Substitutions in a nanobody modelled against a clan AA aspartic protease

The target was a clan AA aspartic protease, or possibly one domain of it, from the Bacteroidota/Chlorobiota group.

Target sequence: MGLIGRVTADREARIPLRVRLGEGTERDVDAVIDTGFNGVLGLPTRLIEELGFARVGRERMLLANGEFHFARIYRAIVDLEDRACSVRAVEAGEPLAGMGLLWEHELCIQCIDGGQVDLERLS

Starting nanobody (VHH) sequence, numbered sequentially: QVQLQESGGGLVQAGGSLRLSCAASGSELRFYAVGWYRQAPGKQRELVAVIGARRAKYADSVKGRFTISRDNAKNTVYLQMDSLRPEDTAVYYCNAYQSWRKKDGYWGQGTQVTVSS

Folding the sequences together gives this model.
């Protein structure tokens, strides 16, 4: 069965994710859905440092304002619909769920404070 | 912390019907996936039905006979069981979980369903 999230008073659609390095320490995060982000996962620097995620690369990203930003890339495991998925995570200001995470799912958002967010795998 | 209470079990003749209820307190069930499981004596607990925000899934053995539904205003999930058979005899449990924490979900105490031939 899929994930059920919530729309906040700040007009953000959020879904609960479990992120971890391996079979050990894990953290639950409330990730903002960002369909404008084509990657999988964004993680805040604080969380990366607390859990010790392994750095696996760096990418230059072109921002909407035309400026380049260097983003560190990490390897994380996300539990999604009882599956452990090894994913690339970018360093970000808050936990993000991008189109790479949403891929092959139906996303339904009730765009109202306290509305449901429903992320269900397409068959 | 979510606390779940099952009700509606009992003794019924084969071919009969029962409606089980899973009422919650401590949190809103509309933000959880809710499943009904059953365990017959000497058998492992098995999934019967599960409902997400908008969709339900069923075990093959109950498709067409059982219907899972939710009433978010009453913070309650139901299992309508029709055309009951003796092999449906079991303790029925509800479980509320977020998809990534199925093993760490909240369980009720169970309700006995007994179907006599």
């Amino acid at each position: 069965m899929g994930l059920i999230g919530r729309v906040t008073a700040d007009r953000e659609a959020r879904i609960p994710l479990r992120v971890r390095l391996g079979e050990g320490t894990e953290r639950d995060v409330d990730a903002v859905i960002d369909t404008g982000f084509n990657g999988v996962l964004g993680l805040p620097t604080r969380l990366i440092e607390e859990l010790g995620f392994a750095r696996v690369g760096r990418e230059r990203m072109l921002l909407a304002n035309g400026e380049f930003h260097f983003a560190r890339i990490y390897r994380a495991i996300v539990d999604l619909e009882d599956r452990a998925c090894s994913v690339r995570a970018v360093e970000a200001g808050e936990p993000l769920a991008g189109m790479g995470l949403l891929w092959e799912h139906e996303l339904c958002i009730q765009c109202i404070d306290g509305g449901q967010v429903d992320l269900e795998r397409l068959s | 912390q979510v606390q779940l209470q099952e009700s509606g079990g009992g003794l019924v003749q084969a071919g009969g019907s029962l409606r089980l209820s899973c009422a919650a307190s401590g949190s809103e069930l509309r933000f959880y996936a809710v499943g009904w499981y059953r365990q017959a004596p000497g058998k492992q607990r098995e999934l019967v039905a599960v409902i997400g925000a908008r969709r339900a899934k069923y075990a093959d053995s109950v498709k067409g006979r059982f219907t899972i539904s939710r009433d978010n205003a009453k913070n309650t999930v139901y299992l309508q069981m029709d055309s009951l058979r003796p092999e449906d005899t079991a303790v029925y449990y509800c479980n509320a979980y977020q998809s990534w924490r199925k093993k760490d979900g909240y369980w009720g105490q169970g309700t006995q369903v007994t179907v006599s031939s």

All structures and binding outcomes are model predictions, and experiments might show otherwise.

Round 1 tested R30I/R54G in the binder. Arg30 in CDR1 had hydrogen-bonded to the backbone of target Gly114 and, through its own backbone, to Gln116. Arg54 in CDR2 had formed salt bridges with target Glu106 and Asp118 and rested against Cys108. With R30I/R54G, the predicted association deteriorated, and the parent sequence was kept. The variant could not be placed reliably on the target. Removing a positive charge from an acidic patch was a plausible cause, although the two effects were not separated.

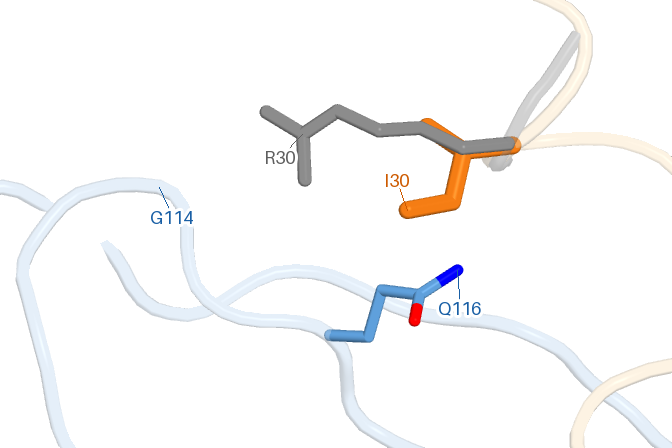
R30I laid onto the earlier design's pose near target Gly114 and Gln116, with the old side chain gray, the new one orange and target residues blue. Each close-up shows one of several predicted models, with close polar atoms joined by dashes; a bond that most other predictions lack is treated as absent in the text.

Round 2 tested W100F in CDR3, where Trp100 had lain against target Leu3, Pro16, Arg18 and Asp28 and hydrogen-bonded to the Pro16 backbone. The binder was predicted to bind about as before, and the substitution was not adopted. Phe100 kept contact with Pro16 and Arg18 but lacked the indole NH needed for the hydrogen bond. A smaller aromatic ring apparently sufficed here.

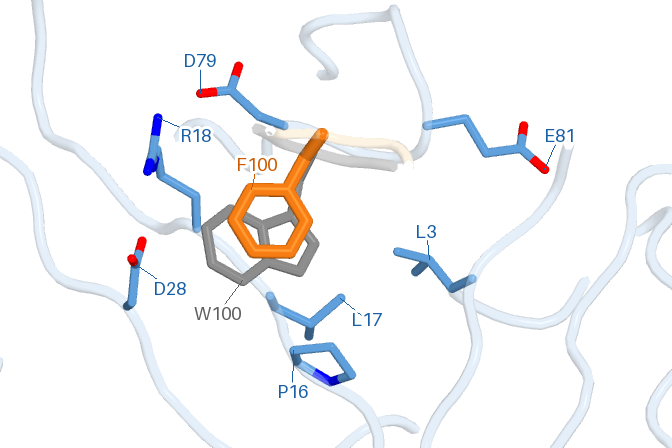
W100F with target Leu3, Pro16, Arg18 and Asp28.

Round 3 tested R30T, replacing the arginine that bonded to target Gly114 and Gln116. Against the parent sequence, R30T roughly tied on predicted binding and was not carried forward. Thr30 retained the backbone hydrogen bond to Gln116 and nestled against that residue, perhaps offsetting the lost Gly114 bond. Binder Ser99 also lost its hydrogen bond to the target Gly2 backbone.

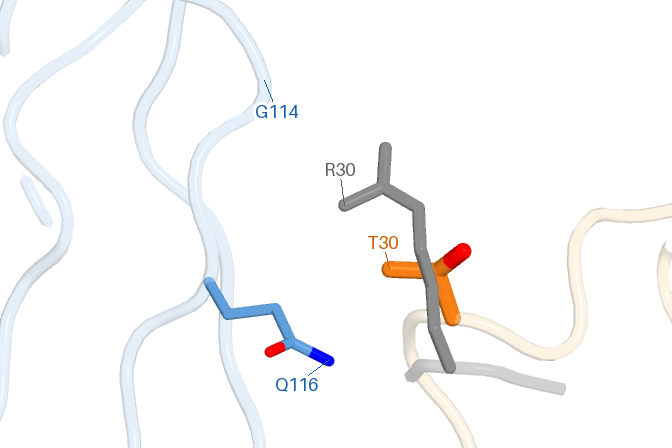
R30T beside target Gly114 and Gln116.

Round 4 tested A33N in CDR1, where Ala33 had touched the target's N-terminal Met1. With A33N, the modelled association improved, and the variant became the parent sequence. Asn33 stayed against Met1 and added a hydrogen bond to the target Gly2 backbone, while binder Ser99 lost its own bond there. Binder Arg54 gained a salt bridge to target Glu120. The short amide probably suited the exposed backbone of the N-terminus, though the extra salt bridge may also have contributed.

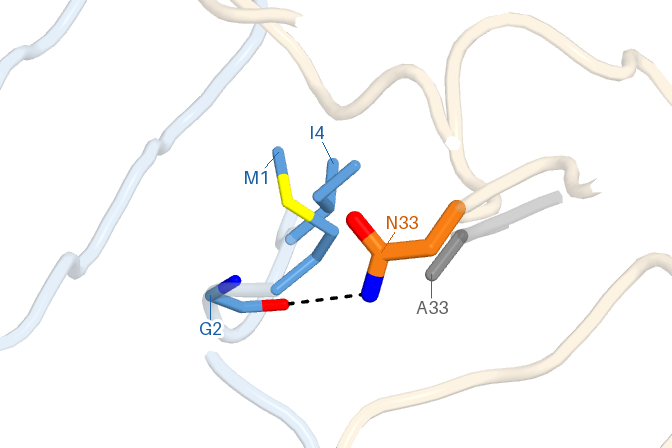
A33N with target Met1, Gly2 and Ile4.

Round 5 tested F31L/R54E. In the parent sequence, Phe31 of CDR1 lay against target Ile4, Arg6 and Gln116, and Arg54 paired with target Glu106, Asp118 and Glu120. The binder was now expected to bind far less readily, and both substitutions were discarded. No dependable binding arrangement emerged. A glutamate facing target carboxylates would be expected to repel them, but the smaller, nonaromatic Leu31 may have added to the loss.

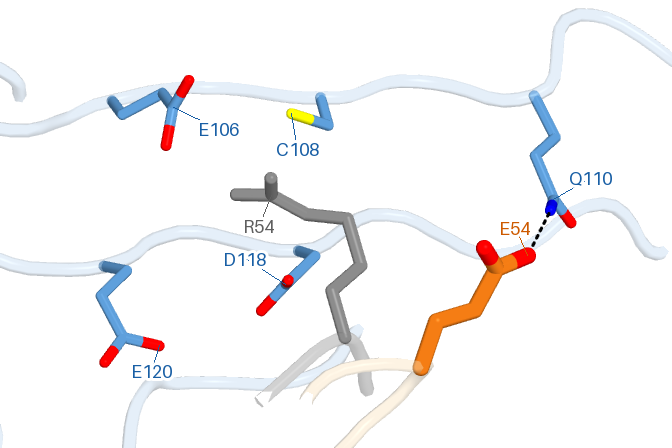
R54E with target Glu106, Cys108, Asp118 and Glu120.

Round 6 tested R54E alone, again replacing the arginine that engaged the target's acidic patch and Cys108. Against the parent sequence, R54E lost on predicted binding and was dropped. Glu54 only grazed Asp118, and its salt bridges were gone. New contacts from binder Ser99 to the target Met1 backbone and binder Arg101 to target Arg18 did not compensate. Charge reversal thus appeared harmful by itself, and the larger loss in round 5 suggested a further cost from F31L in that combination.

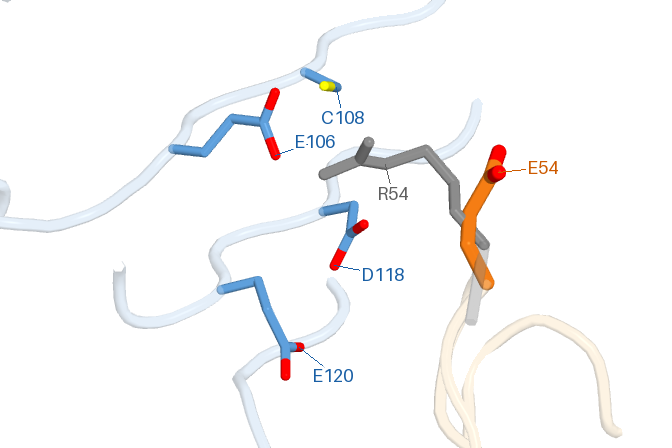
R54E alone, near target Glu106, Asp118 and Glu120.

Round 7 tested F31M/Y97L. Phe31 had contacted target Ile4, Arg6 and Gln116, whereas Tyr97 in CDR3 had only brushed target Met1. With F31M/Y97L, the computed association weakened, and the parent sequence stood. Met31 lay along Ile4, Gly5 and Arg6 without reaching Gln116, and Leu97 made no lasting target contact. Binder Asp104 also lost its salt bridge to target Arg18. Either missing ring could have mattered, through surface contact or support of the loops.

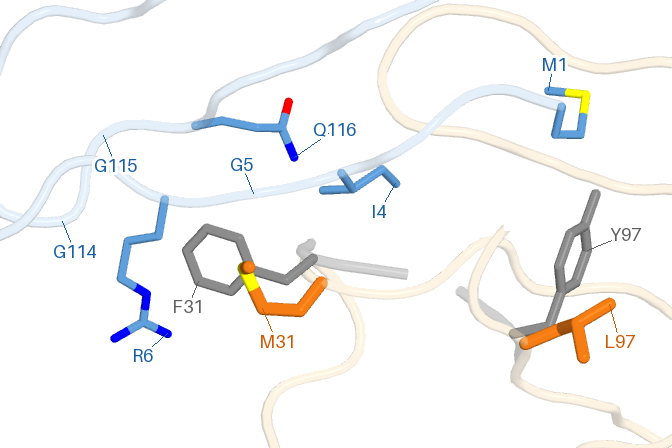
F31M/Y97L with target Met1, Ile4, Gly5, Arg6 and Gln116.

Round 8 tested N33R/R101S. Asn33 had contacted target Met1 and the Gly2 backbone, and Arg101 in CDR3 had only marginally met target Asp82. The binder was predicted to bind less readily, and the pair was not kept. Arg33 preserved the Met1 contact and Gly2 hydrogen bond and extended to Ile4, while Ser101 skimmed target Arg18. However, binder Arg54 lost its bridge to target Glu120, and binder Trp100 left Arg18. The longer Arg33 may have shifted the neighboring loops, but an effect of R101S could not be excluded.

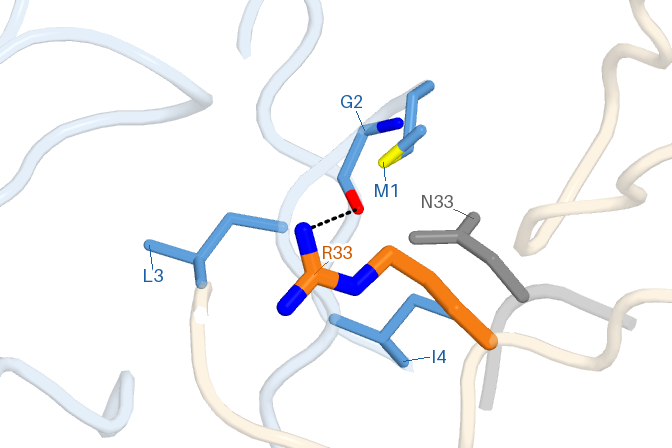
N33R with target Met1, Gly2, Leu3 and Ile4.

Round 9 tested I51V/R55S in CDR2. Ile51 had made only glancing contact with target Met1, and Arg55 had formed salt bridges with target Glu106 and Glu120. Against the parent sequence, I51V/R55S came out about even on predicted binding and was not adopted. Val51 remained peripheral, and Ser55 hydrogen-bonded to Glu120. A neutral hydrogen-bond donor therefore seemed adequate at position 55, at least alongside Val51 and with Arg54 present.

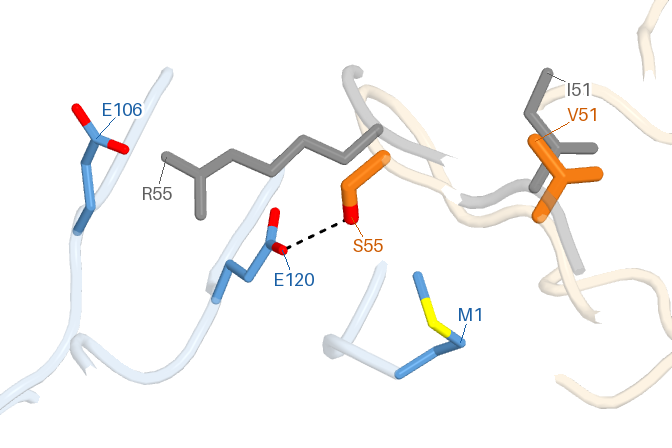
I51V/R55S with target Met1, Glu106 and Glu120.

Round 10 tested R30G, removing the side chain of the residue that bonded to target Gly114 and Gln116. With R30G, the modelled association deteriorated, so Arg30 was retained. Gly30 made only faint contact with target Ile4 and Gln116, both hydrogen bonds disappeared, and binder Arg54 lost its bridge to target Glu120. Since threonine had been tolerated, glycine's flexibility and lack of a side chain probably mattered more than the lost charge.

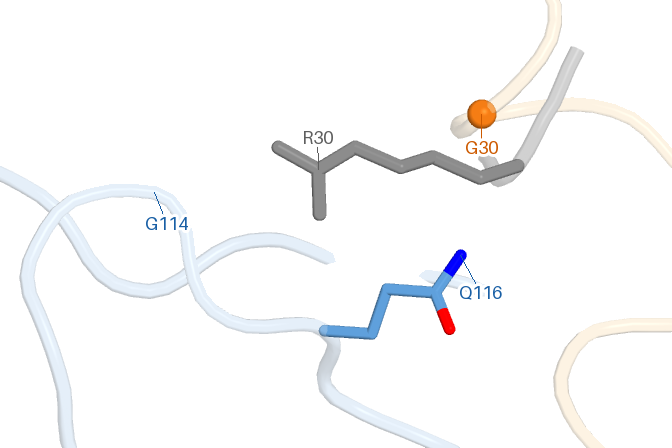
R30G beside target Gly114 and Gln116.

Round 11 tested A53N in CDR2, where Ala53 had sat against target Ile4 and Asp118. The binder was expected to bind much less readily, and the substitution was rejected. Asn53 touched Asp118 but no longer Ile4. The methyl group had probably filled a tight, partly nonpolar space that suited a larger polar amide poorly, although this modest change in contacts did not fully explain the size of the loss.

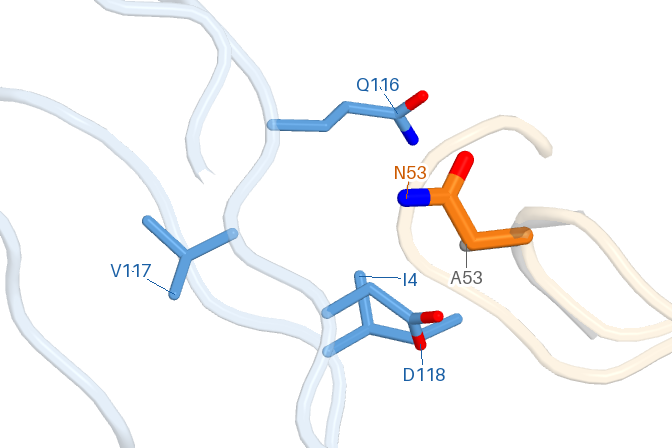
A53N with target Ile4, Gln116, Val117 and Asp118.

Round 12 tested D104I in CDR3, where Asp104 had formed a salt bridge with target Arg18. Against the parent sequence, D104I lost on computed binding and was set aside. Ile104 had no persistent target contact, and binder Arg54 lost its bridge to target Glu120, although binder Ser99 gained hydrogen bonds to the target Met1 and Gly2 backbone. The carboxylate had likely helped hold CDR3 against Arg18, which a hydrocarbon side chain could not do in the same way.

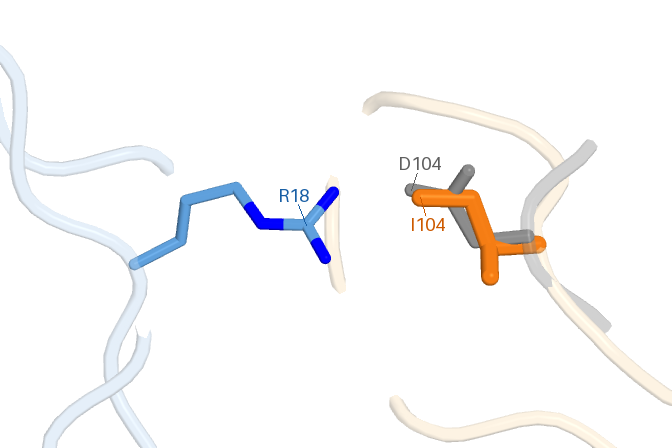
D104I beside target Arg18.

Round 13 tested R30H/R55E. Arg30 had bonded to target Gly114 and Gln116, and Arg55 had paired with target Glu106 and Glu120. With R30H/R55E, the predicted association deteriorated sharply, and the parent sequence was unchanged. His30 kept only the backbone bond to Gln116. Glu55 touched target Met1 and lay close to the like-charged Glu120, which also lost its bridge to binder Arg54. Repulsion was the likelier cause, given that threonine at 30 and serine at 55 had been tolerated, but neither new substitution was tested alone.

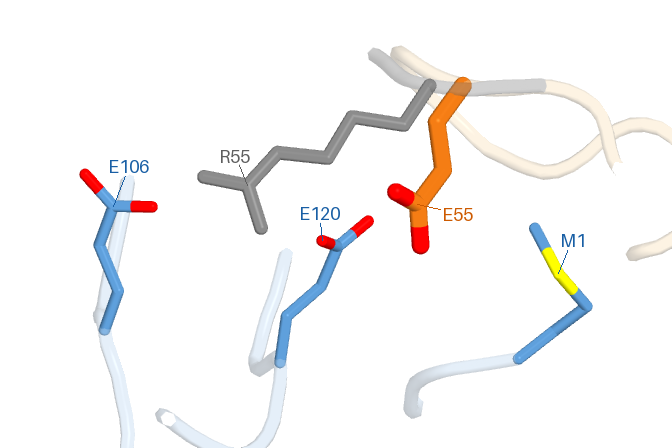
R55E with target Met1, Glu106 and Glu120.

Round 14 tested Y32N/G52S. Tyr32 in CDR1 had been at the fringe of target Ile4, and Gly52 in CDR2 had lightly touched target Met1 and Ile4. The binder was predicted to bind far less readily, and neither substitution was kept. Asn32 remained marginal, while Ser52 met Met1 and hydrogen-bonded to target Glu120. These contacts did not explain the loss. Removing the aromatic ring or the glycine may instead have disturbed the shape of a loop.

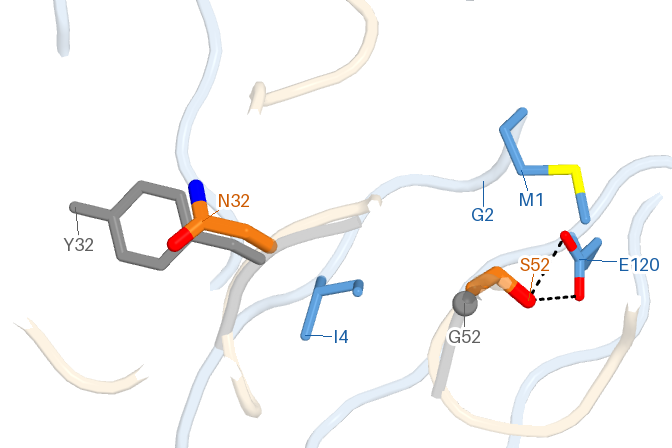
Y32N/G52S with target Met1, Gly2, Ile4 and Glu120.

Round 15 tested F31W/K102P. Phe31 had lain against target Ile4, Arg6 and Gln116, and Lys102 in CDR3 had only grazed target Asp82. Against the parent sequence, F31W/K102P won on predicted binding and was carried forward. Trp31 rested on Arg6 and Gln116, Pro102 lightly touched target Glu81 and Asp82, and binder Ser99 regained its hydrogen bond to the target Gly2 backbone. The broad indole may have suited the long arginine and glutamine side chains, and proline may have stiffened CDR3, but their contributions were not separated.

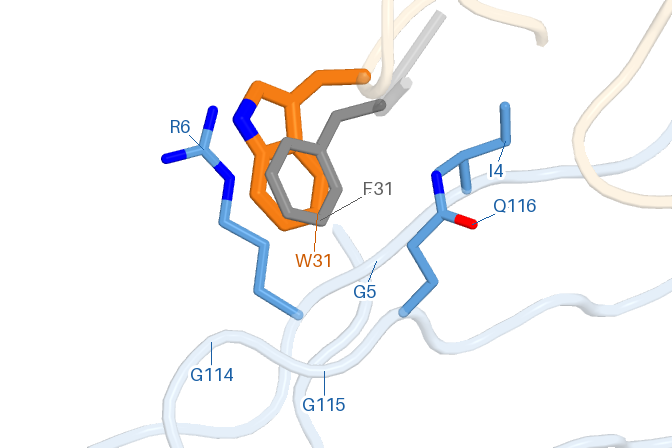
F31W with target Ile4, Arg6 and Gln116.

Round 16 tested V50A/S99R. Val50 in CDR2 had contacted target Met1, and Ser99 in CDR3 had hydrogen-bonded to the target Met1 and Gly2 backbone and touched Leu3. With V50A/S99R, the modelled association deteriorated greatly, and the parent sequence was retained. Ala50 still met Met1, but Arg99 left the N-terminus, forming a salt bridge with target Asp28 close to the like-charged Arg18. Binder Trp100 exchanged contact with target Leu17 for Asp79. The lost backbone bonds and nearby positive charge probably outweighed the new bridge, though V50A may have shared the cost.

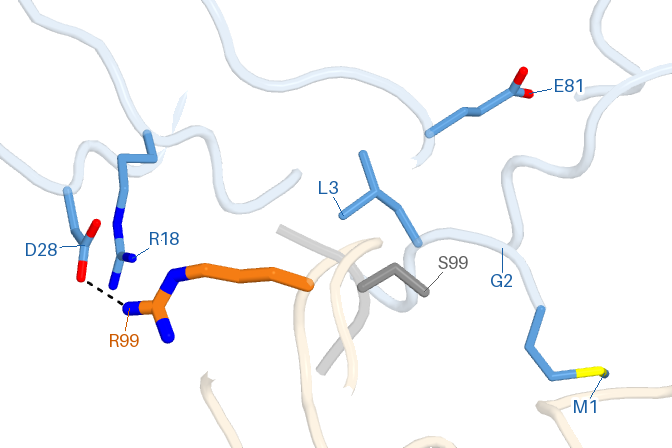
S99R with target Met1, Gly2, Leu3, Arg18 and Asp28.

The best design overall carried F31W/A33N/K102P. It was predicted to bind far better than the starting nanobody, with moderate confidence in the modelled interface.

Final nanobody sequence: QVQLQESGGGLVQAGGSLRLSCAASGSELRWYNVGWYRQAPGKQRELVAVIGARRAKYADSVKGRFTISRDNAKNTVYLQMDSLRPEDTAVYYCNAYQSWRPKDGYWGQGTQVTVSS

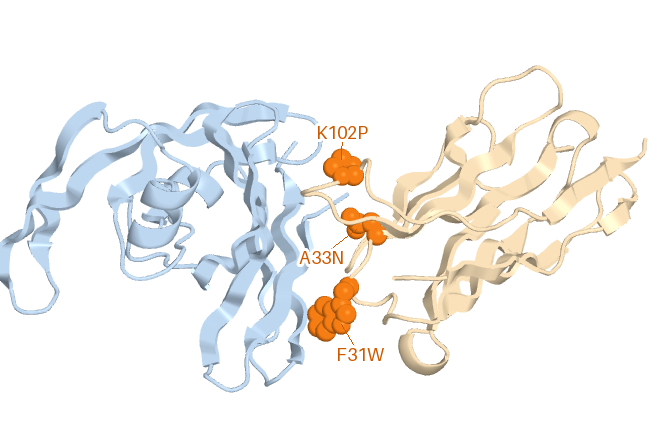
The whole final complex, with the target pale blue, the binder pale orange and the side chains that differ from the start as orange spheres.

The predictions favored a binder that held the target's N-terminus with compact side chains: Asn33 and Ser99 bonding to its backbone, Val50 against Met1, and Ala53 against Ile4 and Asp118. The target's acidic patch of Glu106, Asp118 and Glu120 called for a positive charge at binder position 54 and arginine or a neutral donor at 55. In CDR1, position 30 suited arginine or threonine, which kept the backbone bond to target Gln116, and position 31 appeared to suit an aromatic ring over target Arg6 and Gln116. In CDR3, the models favored an aromatic residue at 100 against target Pro16 and an acidic one at 104 facing target Arg18. Trp31 and Pro102 were favored as a pair.

The predictions argued against glycine at binder position 30, asparagine at 53, glutamate at 54 and isoleucine at 104. On the less direct evidence of paired substitutions, they also discouraged glutamate at 55, arginine at 33 or 99, and replacing Tyr32 and Gly52 together.